A helical minibinder against a DUF2470 domain-containing protein

An arginine stood on one helix of the target, a DUF2470 domain-containing protein from Actinomycetes, offering both a charged tip and a long stem to pack against. Beside it lay valines, a methionine and histidines, and across this surface rested the third helix of a 65-residue minibinder. Every structure and outcome described here was computed, and none was measured in an assay.

Target sequence: MFHPPMVRGALSKDSNLPVEGGLDRAPGPRHTIVAMENFSREIVDAVLRHMNTDHRDDNVVIVRANGAPDASDAEMTAFDTAGGVWRVAGGEELRIPWTVPVTERADIRRAVVLLYRASCAVLGVEPRTEQG

Starting binder: SFDALEEYKKFYSKLPTEELKKEFKRKFEEVLEKYGGSEELLKKEYKKLALDMIVKVEFYKEYNQ

Each round altered the baseline, the best design up to that point, and was judged against it.

In the first round, F11L and K61E were predicted to make a better binder. Neither position, in the binder's first and third helices respectively, touched the target steadily before or after. The pose shifted and binder N64 came to pack against target E130, but the contacts did not reveal which substitution helped. Both were carried forward.

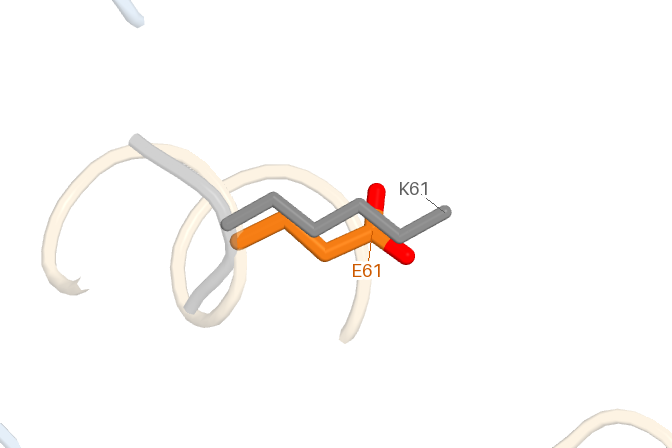
The K61E site, with no target residue near enough to draw; in the close-ups the old side chain is gray, the new one orange and target residues blue. Each close-up shows one of several predicted models, with close polar atoms joined by dashes; a bond that most other predictions lack is treated as absent in the text.

All told, the I54T variant of the second round was expected to bind more strongly. Both isoleucine and threonine at this third-helix position only grazed target R105, although the pose moved. A small polar side chain may have suited this charged edge better, but the contacts offered no clear reason. T54 joined the baseline.

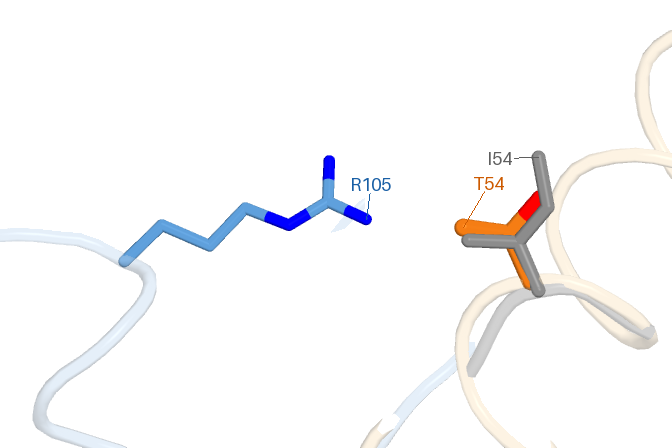
I54T beside target R105.

E62S and Y63L, applied near the end of the third helix, yielded a far looser binder in the prediction. Binder E62 had lain against target R109, R110 and V113 and formed a salt bridge with R109. Binder Y63 had packed on target H55, V113 and Y116 and hydrogen-bonded to target D58. The variant could not be placed with confidence, plausibly because serine lacked the charge and leucine the ring and hydroxyl. The pair was discarded.

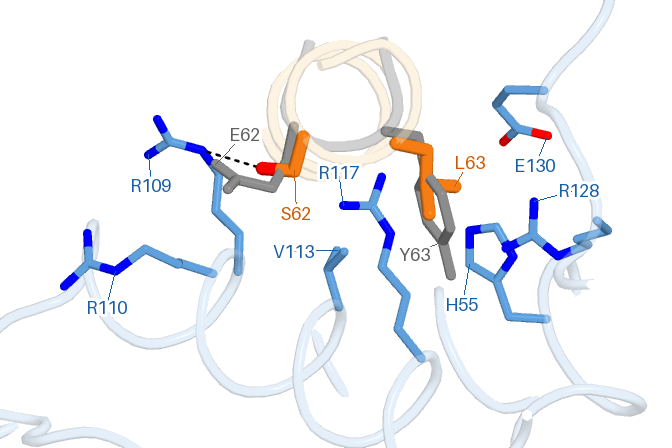
E62S and Y63L with target H55, R109, R110, V113 and R117.

For T54F with F59Q, the computed verdict was strongly unfavorable. Binder T54 had been peripheral, but F59 had sat among target V47, H50, M51, V112 and R109. No reliable pose emerged. A polar amide would be a poor match for that largely nonpolar pocket, although the new bulk at position 54 could also have contributed.

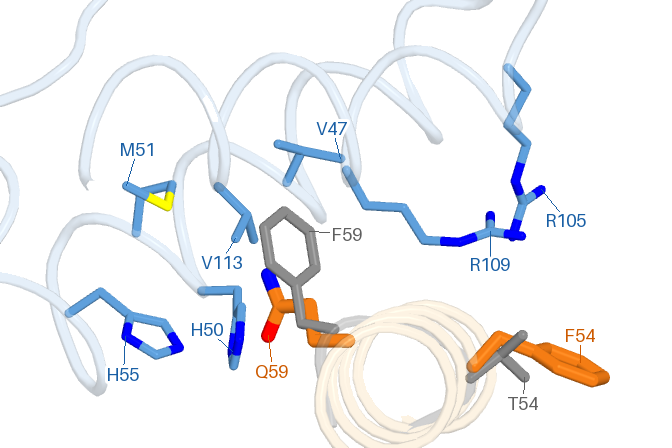
T54F and F59Q laid onto the earlier pose, with target V47, H50, M51, R105 and R109.

V55T and F59Y, compared with the baseline, produced much looser predicted binding. Binder V55 had packed against target A46, V47 and H50, whereas threonine kept only H50. In the shifted pose, tyrosine at 59 retained target H50 and R109 but lost V47, M51 and V112. Each substitution brought a hydroxyl to a nonpolar surface, where shedding water was probably costly, and their effects could not be separated.

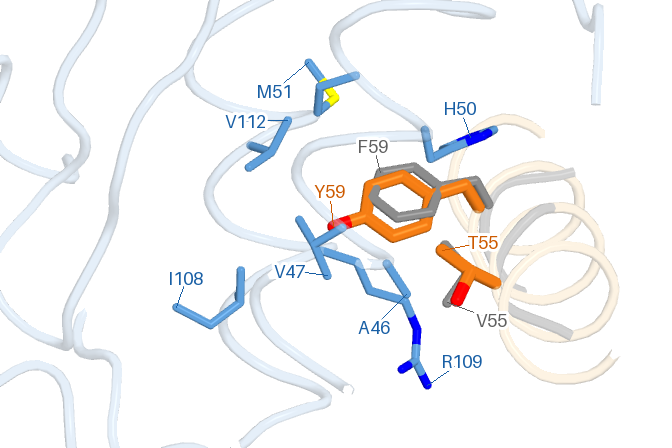
V55T and F59Y with target A46, V47, H50, M51, R109 and V112, the old binder laid onto the new pose.

A4Y and E58L were evaluated next, and the prediction was sharply unfavorable. Position 4, in the binder's first helix, made no lasting target contact in either form. Binder E58, in the third helix, had formed salt bridges with target R105 and R109. Leucine still packed on R109 but could not pair with either charge, and the pose changed.

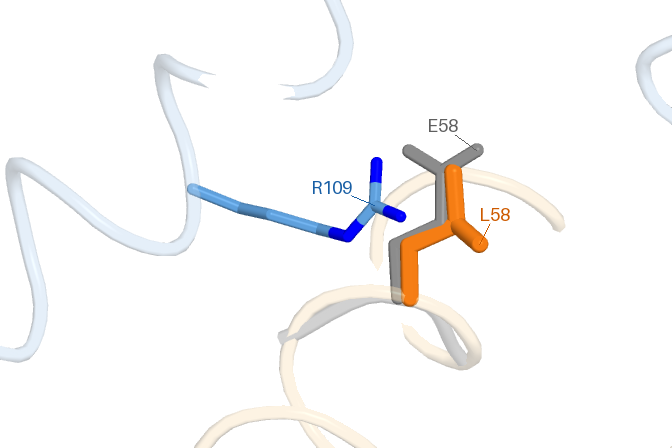
E58L beside target R109, the old binder laid onto the new pose.

Against the same baseline, T17S with E58L was predicted to leave a far poorer binder. Neither threonine nor serine in this binder loop held on to the target, and L58 again kept the packing on target R109 without the salt bridges. Two large losses, each with a different noncontacting partner, pointed to removal of the carboxylate at 58 as the likely cause.

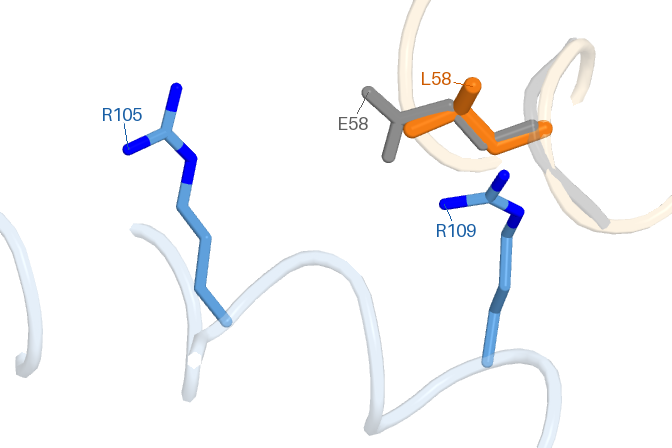
E58L with target R105 and R109.

Taken together, K48H and E62A gave a variant expected to bind more weakly. Binder K48, in the third helix, had packed against target R49 despite their like charges, and histidine lost that contact. Alanine at 62 still touched target R109 but gave up the salt bridge and the packing on R110 and V113. Any relief from repulsion was apparently outweighed by the lost contacts, and the baseline stood.

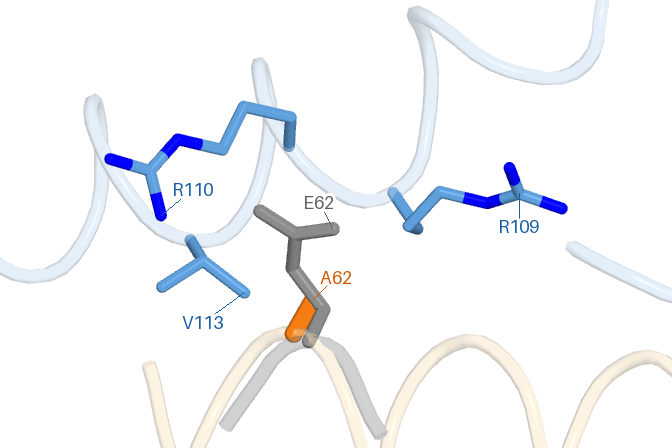
E62A with target R109, R110 and V113.

F59E and Y63G yielded a much looser binder by computation, one with no dependable pose. Glutamate put a charge where the phenyl ring had met target V47, M51 and V112. Glycine removed the side chain that had reached target H55, Y116 and D58, and it also tends to destabilize helices. Either change might have been enough.

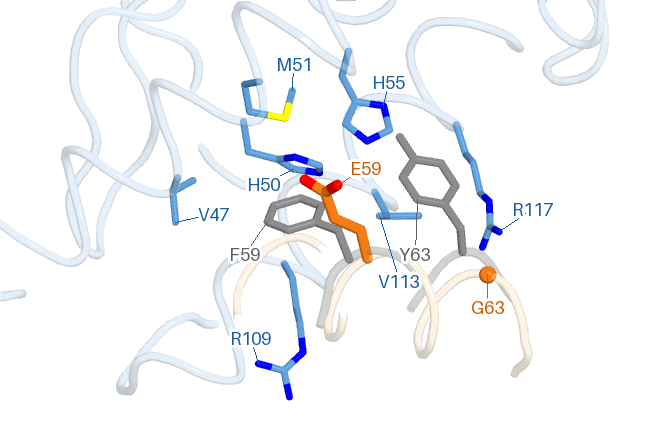
F59E and Y63G laid onto the earlier pose, with target V47, H50, M51, H55, R109 and V113.

The forecast for K56L with Y63M was likewise strongly unfavorable, and the binder's position was uncertain. Binder K56, in the third helix, had packed on target H50 and formed a salt bridge with target D54, which leucine could not do. Methionine at 63 was hydrophobic but offered neither a flat ring nor a hydrogen-bond donor for target D58. The blame could not be divided between them.

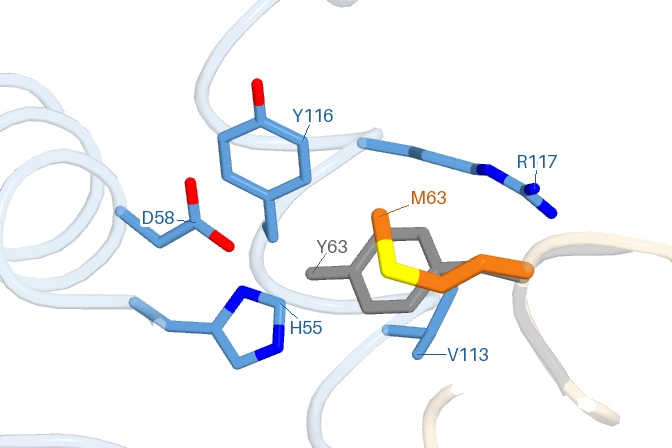
Y63M laid onto the earlier pose, with target H55, D58, V113, Y116 and R117.

V55W and Y63W produced predicted binding about equivalent to the baseline's. Binder W55 lost target A46, kept V47 and H50, hydrogen-bonded to H50 and reached I108 and R109. Binder W63 kept the packing on target H55, V113 and Y116 and lost the hydrogen bond to D58. It also packed on R128 and E130 and hydrogen-bonded to the backbones of R117 and R128. As the pose shifted, binder F59 exchanged target V47 for H55 and V113, and binder E23 approached the like-charged target D54. Gains and losses seemed to cancel, and the pair was not adopted.

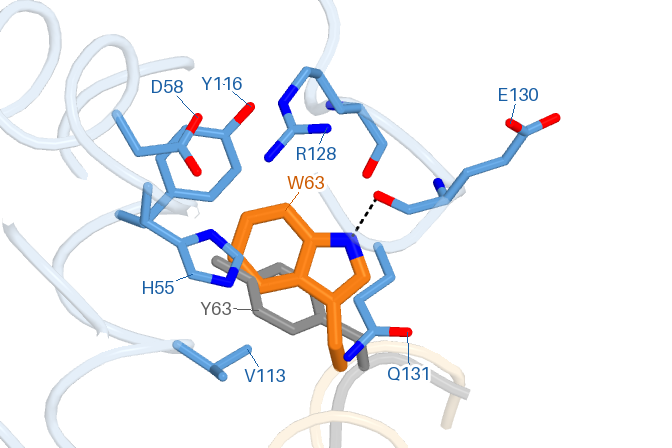
Y63W with target H55, D58, V113, Y116, R128 and E130.

When D52L and E58Y were assessed, the computed call was heavily unfavorable. Binder D52, in the third helix, had formed a salt bridge with target R49, as E58 had with target R105 and R109. Neither replacement carried a charge, and no trustworthy pose was found. This agreed with the E58L rounds in suggesting that the target's arginines needed acidic partners.

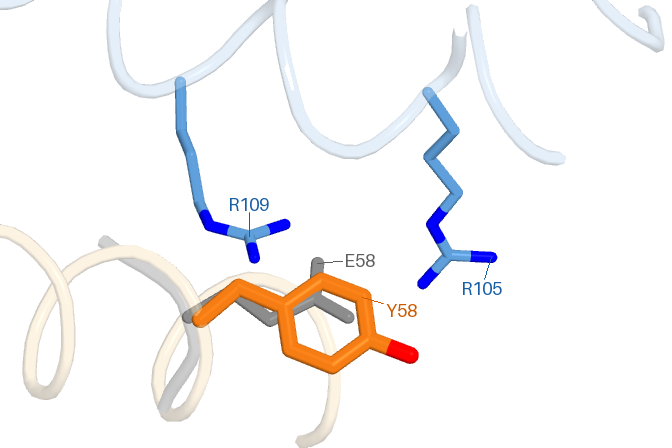
E58Y laid onto the earlier pose, with target R105 and R109.

L20I and V57A were predicted to improve on the baseline. These positions, in the binder's second and third helices, had no steady target contact in either design. The pose shifted, perhaps through a change in the binder's own packing, but the contacts left the gain unexplained. Both substitutions entered the baseline.

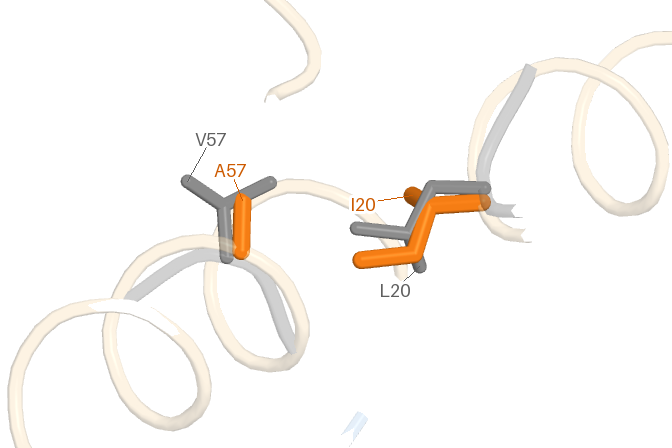
L20I and V57A, the old binder laid onto the new pose, with no target residue near enough to draw.

Overall, the variant with F2L and V55F was modelled as binding far more weakly. Binder position 2, in the opening loop, stayed clear of the target. Phenylalanine at 55 kept target A46 and V47 and reached R105, but lost H50. In the altered pose, binder F59 traded target V47 for V113, and binder E19 touched target G132. Size alone was an unlikely explanation, since tryptophan had been accommodated alongside Y63W. That ring had stayed on H50, a possible distinction, though F2L could not be excluded as a cause.

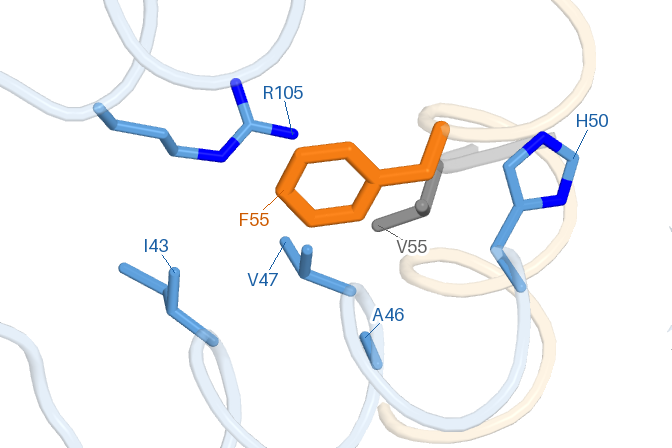
V55F with target I43, A46, V47, H50 and R105.

K10R and K47L yielded a binder predicted to be roughly equal to the baseline. Neither position, in the binder's first and third helices, engaged the target consistently before or after, which fitted the outcome despite some movement of the pose. They were not retained.

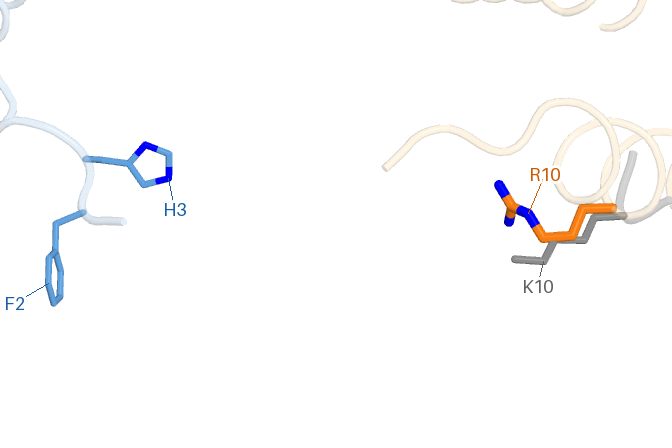
K10R near target F2 and H3.

For D52E alone, the predicted effect was unfavorable. Glutamate preserved the salt bridge with target R49, but the pose shifted: binder K48 left R49, and binder K27 came near its like charge. The extra methylene apparently disturbed the fit, so D52 was kept.

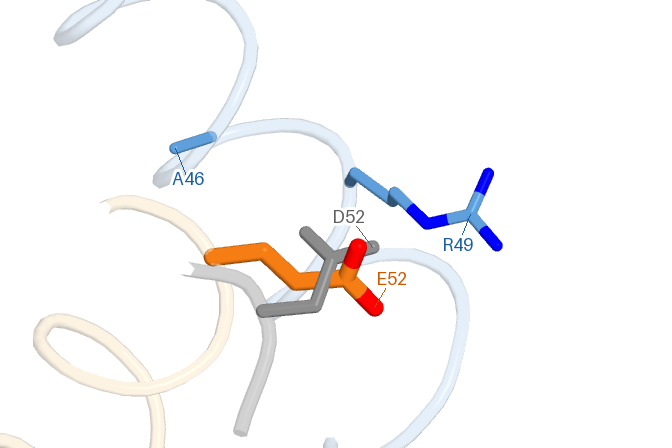
D52E with target A46 and R49.

The best design was therefore the baseline from the thirteenth round, carrying F11L, L20I, I54T, V57A and K61E. Its interface was modelled with confidence, and it was predicted to bind far better than the starting design.

Final binder: SFDALEEYKKLYSKLPTEEIKKEFKRKFEEVLEKYGGSEELLKKEYKKLALDMTVKAEFYEEYNQ

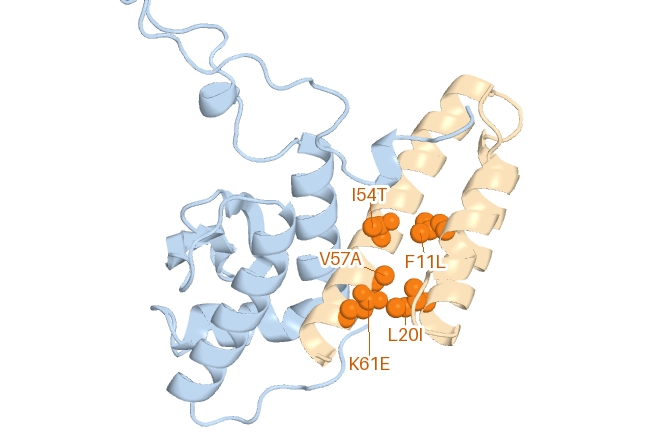
The final complex, with the target pale blue, the binder pale orange and side chains that differ from the start shown as orange spheres.

The predictions favored keeping the contact face of the binder's third helix intact, and every gain came from outside it or at its edge. At the center they favored F59 against target V47, H50, M51 and V112, and a compact nonpolar V55 against target A46, V47 and H50. Binder L51 covered target E42, I43 and A46 but was never varied. Position 63 seemed to need a hydrogen-bonding aromatic against target H55, V113 and Y116, with tyrosine retained and tryptophan tolerated alongside V55W.

Around this core the predictions favored complementary charges: binder E58 for target R105 and R109, binder E62 for R109, the short D52 for target R49, and binder K56 for target D54. They disfavored variants with polar groups at 59, threonine or phenylalanine at 55, a nonaromatic residue at 63, or neutral replacements for those charges, although most of this evidence came from paired substitutions.